Editing a minibinder against a TfoX N-terminal domain-containing protein

Sequence of the target, a TfoX N-terminal domain-containing protein: MSYNEKLADRVRELLAASTHKVEEKKMFGGLCFMVNDKMCVGVRPDTMMVRLDPSLSDTLPEEEECTPMIHGGRTMAGYFFVSDTVLQTKKQLEHWIKMALEFNRIAKPSKKK

Sequence of the starting binder: SRSRRRAMRRLRRRFRRRVRRRFPGGVDRRIFRKVERLMLRVFRKTGSAREALEIALDGLETTDGEDEVDTYIDTVENALD

Predicted starting complex, target first:
Amino acid sequence: MSYNEKLADRVRELLAASTHKVEEKKMFGGLCFMVNDKMCVGVRPDTMMVRLDPSLSDTLPEEEECTPMIHGGRTMAGYFFVSDTVLQTKKQLEHWIKMALEFNRIAKPSKKK
Amino acid sequence: SRSRRRAMRRLRRRFRRRVRRRFPGGVDRRIFRKVERLMLRVFRKTGSAREALEIALDGLETTDGEDEVDTYIDTVENALD
């Protein structure tokens, strides 16, 4: 499995500026950034996975360019794919990272550890 | 229930067959057991053997070690709720 390394570098820089604890783990076919022991953002070959409030599943795709994440044939509630084609500028990327970090503060913590 | 237990036995056999085919060099026993337990939990929650099997196989294919598997499992389980 590979991932978009330039996008991962951009995400890494933004998270380092905005958070205190970031870990990187390969899963879901990409490089996932755990923030404060919670899944936050994942960089894949052509998309970025973002974790947001599950209640946005029905409305966010109508208002933003993203799709619900399907994994193993199942919708992963609160997870969305964003195409790298709408993450070209720093402002575009910051928009999605800010949303992900806002949800991360209230997301359920990891059960491991 | 008897019917659920039989379905779970069949699912475990399917999983073992697919893992042998996909990973002929074998899979670490600790990782295998963790992913098998996740598979069964997904099946109990969803009723879908297909979804459960695919989530388990993807966990084995897309992670780079036991720590990543633990995080994958936690992430999937949180999304099931």

Every structure and every effect on binding described here was computed, and none was measured.

1. The T75V mutant was predicted to bind far better than the starting design. Thr75, in the binder's helix 4, had rested against target Phe28 and Tyr79. Valine kept Tyr79 and met Met39 and Met76 in place of Phe28. The two side chains are nearly the same size, but valine has a methyl where threonine has a hydroxyl, which probably suited these largely nonpolar neighbours. The binder also settled differently: its Glu68 gained contact with target Met27 and Phe28, and its Val76 with Met76, while its Thr46, Thr62 and Thr63 each lost a contact. This mutant became the current lead.

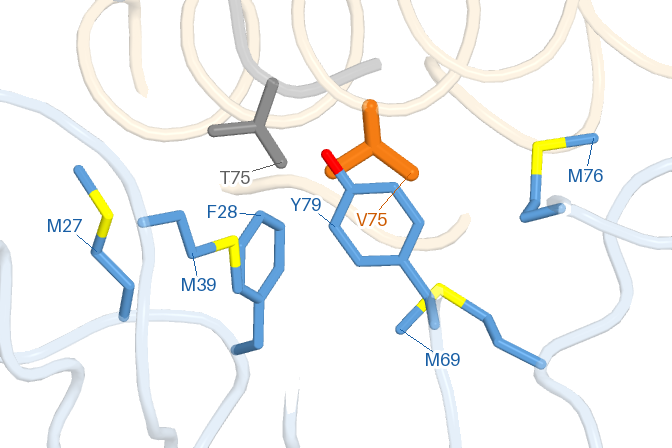
T75V near target Phe28, Met39, Met76 and Tyr79, with the old side chain in gray, the new one in orange and target residues in blue. Throughout, dashed lines are the polar contacts of just the one model drawn; the text goes by what most predictions agree on, which may be fewer bonds.

2. I55S brought a large predicted loss of binding relative to the current lead and was dropped. Ile55, in the binder's helix 3, had leaned against target Arg74. With serine there, the binder could not be placed reliably, so there were no new contacts to interpret. Plausibly, the small polar side chain removed nonpolar surface that supported the arginine or steadied the binder's own helices.

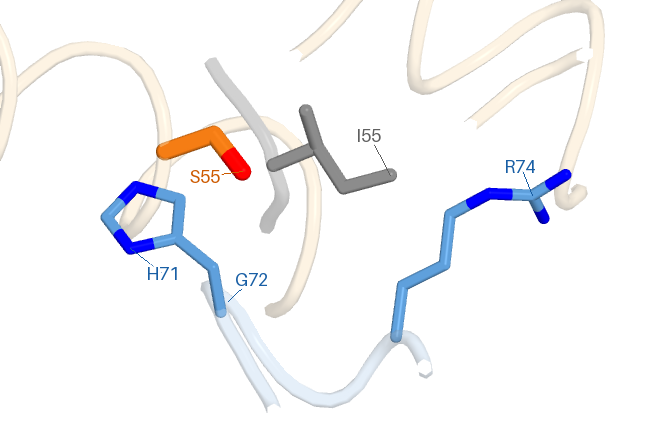
I55S with target His71, Gly72 and Arg74.

3. Modelled with the target, E68Q appeared to be a much weaker binder than the current lead and was set aside. Glu68, in binder helix 4, had touched target Met27 and Phe28 and hydrogen-bonded to the Phe28 backbone. Glutamine kept Met27, lost Phe28 and bonded to the backbone of Lys26 instead. Since glutamine is shaped like glutamate but neutral, the likely cost was the loss of negative charge near target Lys25 and Lys26.

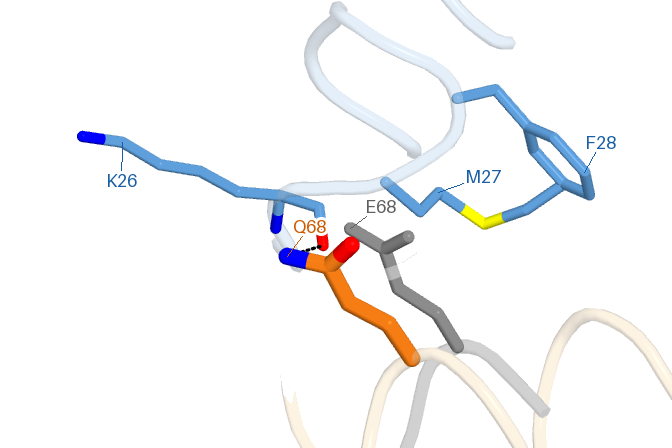
E68Q beside target Lys26, Met27 and Phe28.

4. The D81V edit was predicted to be roughly neutral for binding, and the current lead stood. Asp81, the binder's last residue, had formed a salt bridge with target Lys108, which valine only grazed. The bridge seemed to be worth little, perhaps because charge pairs at a mobile chain end compete with water.

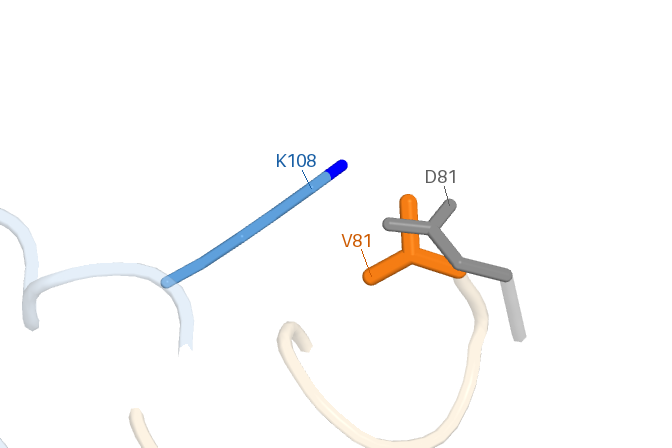
D81V next to target Lys108.

5. E68K hurt predicted binding badly and was not kept. Like glutamine, lysine exchanged the binder's hydrogen bond to the target's Phe28 backbone for one to the Lys26 backbone, while still touching Met27. The binder moved as well, gaining a salt bridge and a hydrogen bond to target Lys25 but losing other contacts with Arg74, Met76 and Tyr79. A positive side chain near two target lysines was probably a poor match, which again suggested a need for negative charge.

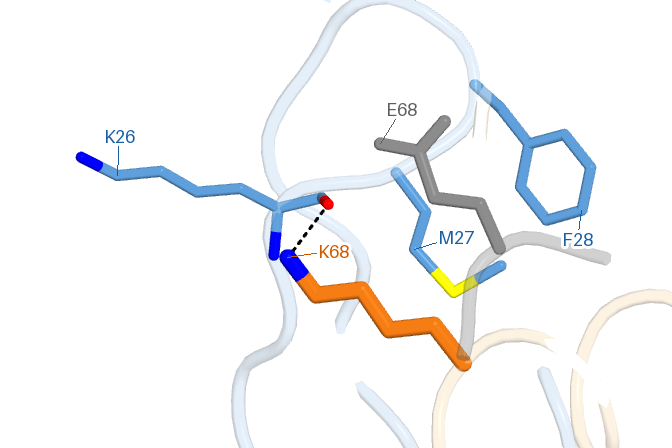
E68K alongside target Lys26, Met27 and Phe28.

6. Prediction placed N78F clearly below the current lead, so asparagine stayed. Asn78, in binder helix 4, had touched target Arg51 and Tyr79 and hydrogen-bonded to the tyrosine. Phenylalanine kept both neighbours and reached target Pro54 and Phe103 too, but its ring could not make that bond. The added surface apparently did not repay the lost polar interaction or the accommodation of a bulky ring.

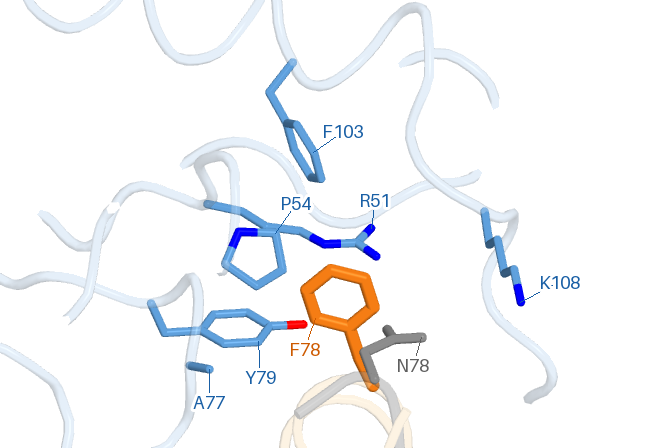
N78F among target Arg51, Pro54, Tyr79 and Phe103.

7. L38F gave a clear gain in predicted binding and became the current lead, joining T75V. Position 38 lies in binder helix 2, and neither leucine nor phenylalanine engaged the target consistently. The binder nevertheless changed its seating. Its Thr46 returned to target Arg74, and its Thr62 touched Gly29 and hydrogen-bonded to the Phe28 backbone. Meanwhile binder Ile55 left Arg74, and binder Glu68 left Met27 and Phe28. The larger ring may have acted through the packing of the binder's own helices, though the contacts did not establish a cause.

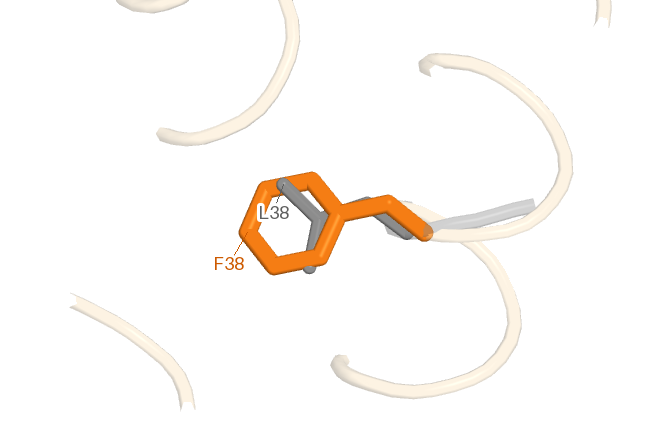
L38F, with the old binder overlaid on the new pose and no target residue near enough to draw.

8. In the model, T46V seemed to bind about as well as the current lead and was not adopted. Threonine and valine at this position in binder helix 2 both lay against target Arg74. The same hydroxyl-to-methyl swap had mattered greatly at binder position 75, but here the contact seemingly asked only for a side chain of about this shape.

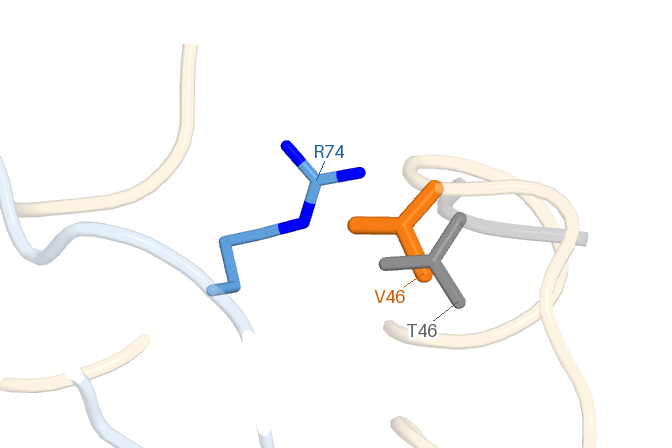
T46V beside target Arg74.

9. The E51S edit clearly helped predicted binding and was carried forward, making T75V/L38F/E51S the current lead. Glu51, in binder helix 3, had lain against target Arg74 and formed a salt bridge with it. Serine gave up the bridge, stayed in contact with the arginine and hydrogen-bonded to the backbone of target Gly72. The backbone of binder Asp81 also gained hydrogen bonds to target Arg74 and Thr75, although binder Val75 lost touch with Met39. A short polar side chain may have let this target loop fit more snugly, outweighing the lost charge pair.

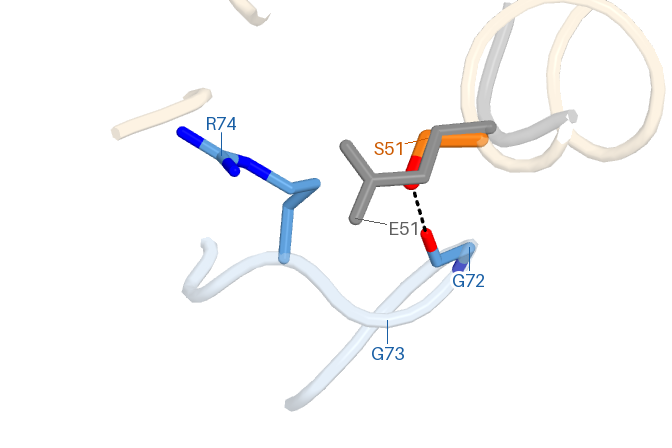
E51S at the target loop containing Gly72, Gly73 and Arg74.

10. L80I neither helped nor hurt predicted binding appreciably, and leucine was retained. In the binder's C-terminal tail, both isomers rested against target Arg74. The contact evidently tolerated either branching pattern, perhaps because an arginine side chain is flexible enough to adjust.

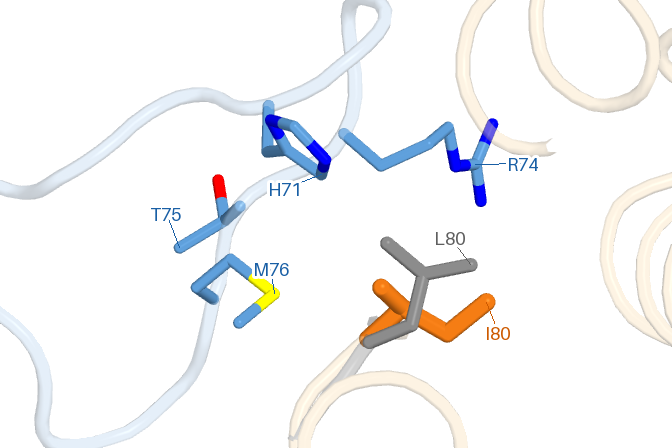
L80I near target His71, Arg74, Thr75 and Met76.

11. The computed result for E68P fell far below the current lead, and the edit was discarded. By now binder Glu68 lay along target Lys25 and Lys26 and hydrogen-bonded to the Lys26 backbone. Proline only brushed Lys26 and Met27. The salt bridge from binder Asp64 to Lys26 disappeared, as did the backbone bonds from binder Asp81 to target Arg74 and Thr75. Loss of the negative charge was again a likely cause, and proline, having no backbone NH, may also have disturbed helix 4.

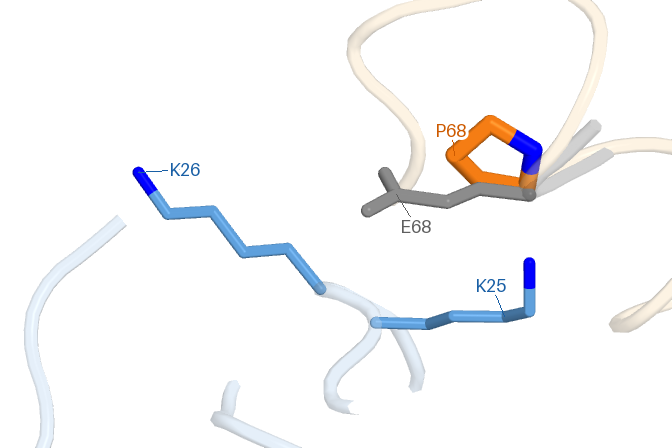
E68P next to target Lys25 and Lys26.

12. V75Y produced a large drop in predicted binding, so valine stayed. Binder Val75 had been touching target Phe28 and Tyr79, and tyrosine added Met39, Met69 and Met76. Elsewhere, binder Thr46 and Ser51 gained hydrogen bonds to target Arg74, but binder Thr62 lost its hold on the Phe28 backbone and Gly29. The large ring and its hydroxyl probably crowded a site suited to a compact nonpolar group. As with N78F, touching more of the target did not mean a better predicted fit.

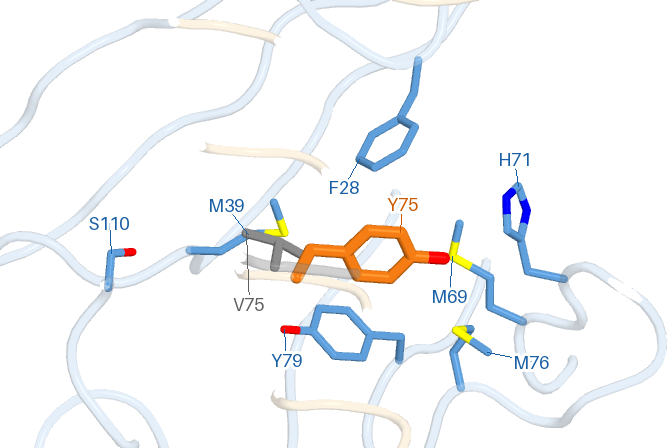
V75Y among target Phe28, Met39, Met69, Met76 and Tyr79.

13. The modelled E54P mutant appeared little different from the current lead as a binder and was not taken up. Glu54, in binder helix 3, had touched target Gly72, whereas proline made no lasting contact. That touch was apparently dispensable. Proline often disrupts a helix, and the contacts did not explain why it was tolerated here.

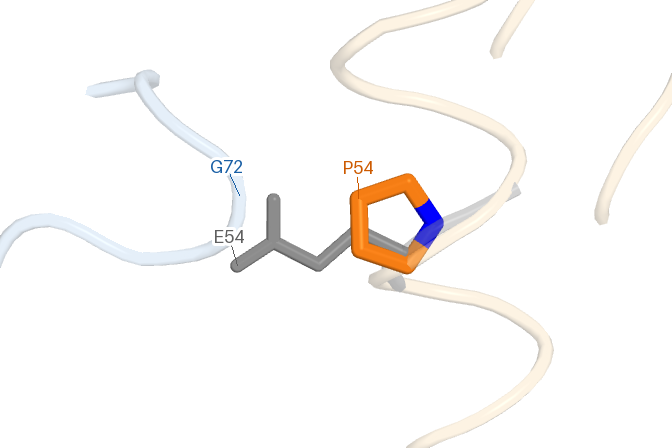
E54P near target Gly72.

14. Y72M was computed to be about neutral for binding, leaving the current lead in place. Tyr72, in binder helix 4, had covered target Met27 and Phe28 and hydrogen-bonded to His71. Methionine kept only Phe28. Nearby, binder Thr62 and Asp64 formed backbone-to-backbone hydrogen bonds with target Phe28, Gly29 and Lys26. These may have offset the losses, which also included the side-chain bonds from binder Thr62, Asp64 and Glu68 to that stretch.

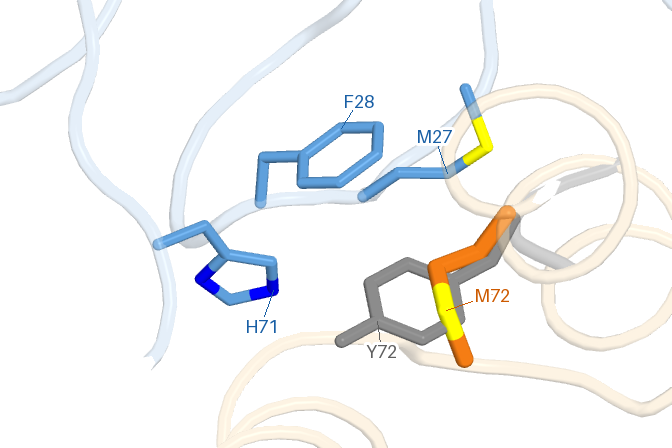
Y72M beside target Met27, Phe28 and His71.

15. D67N made no real difference to predicted binding and was not kept. Asp67, in binder helix 4, had formed a salt bridge with target Lys25, and asparagine replaced it with a hydrogen bond. A neutral polar partner seemed sufficient here, in contrast to neighbouring binder position 68.

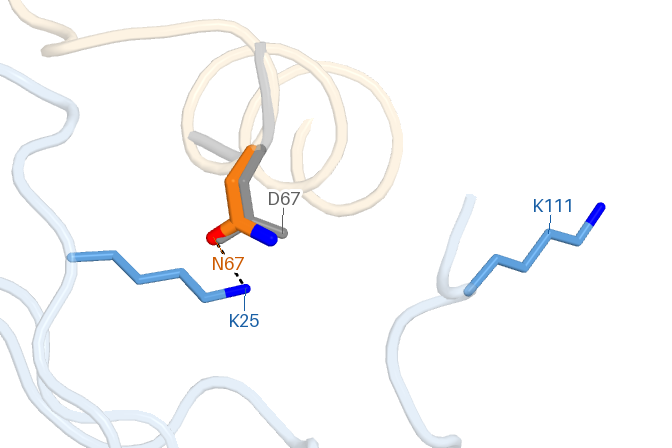
D67N with target Lys25 and Lys111.

16. Prediction put E68D about level with the current lead, so glutamate remained. Aspartate at binder position 68 kept the contact with target Lys25 and the hydrogen bond to the Lys26 backbone, though it no longer lay along Lys26. Binder Asp64 touched that lysine but lost its salt bridge. Aspartate was the only tolerated replacement at position 68 and the only acidic one, suggesting that charge mattered more than length.

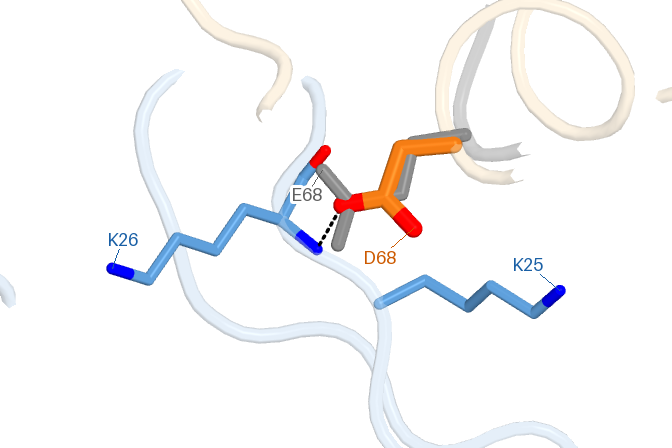
E68D beside target Lys25 and Lys26.

The best design overall was T75V/L38F/E51S, predicted to bind far better than the start and modelled with a confident interface.

Its sequence: SRSRRRAMRRLRRRFRRRVRRRFPGGVDRRIFRKVERFMLRVFRKTGSARSALEIALDGLETTDGEDEVDTYIDVVENALD

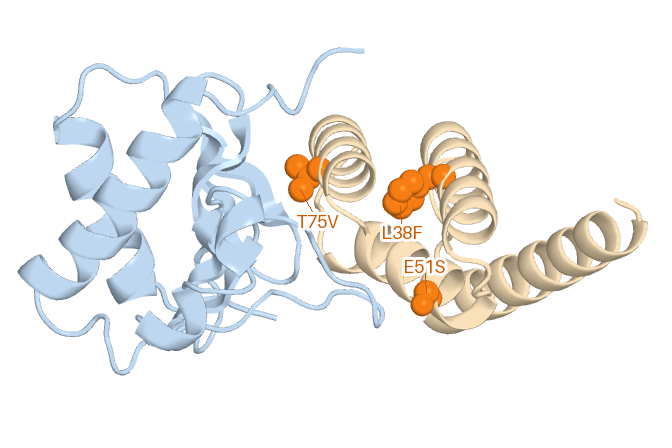
The whole final complex, with the target in pale blue, the binder in pale orange and the side chains that differ from the start as orange spheres.

For this target, the predictions favored an interface carried by binder helix 4, supported by helix 3 and the loop between them. They favored a compact nonpolar side chain at binder position 75, against target Phe28 and Tyr79, and an acidic one at 68, beside target Lys25 and Lys26. Facing the target loop from His71 to Arg74, they preferred serine to glutamate at 51 and isoleucine to serine at 55. Away from the interface, phenylalanine at 38 appeared to help indirectly. Binder Thr62, Asp64, Thr71, Asp74, Val76 and Ala79 also made contacts but were never varied, so their requirements remained unknown. Positions 46, 54, 67, 72, 80 and 81 each tolerated the one replacement tried.

The predictions argued against bulky aromatics at 75 or 78, shrinking 55 to a small polar residue, and removing or reversing the charge at 68. They gave no reason to preserve every salt bridge, since those from binder positions 51, 67 and 81 were each given up without a predicted cost.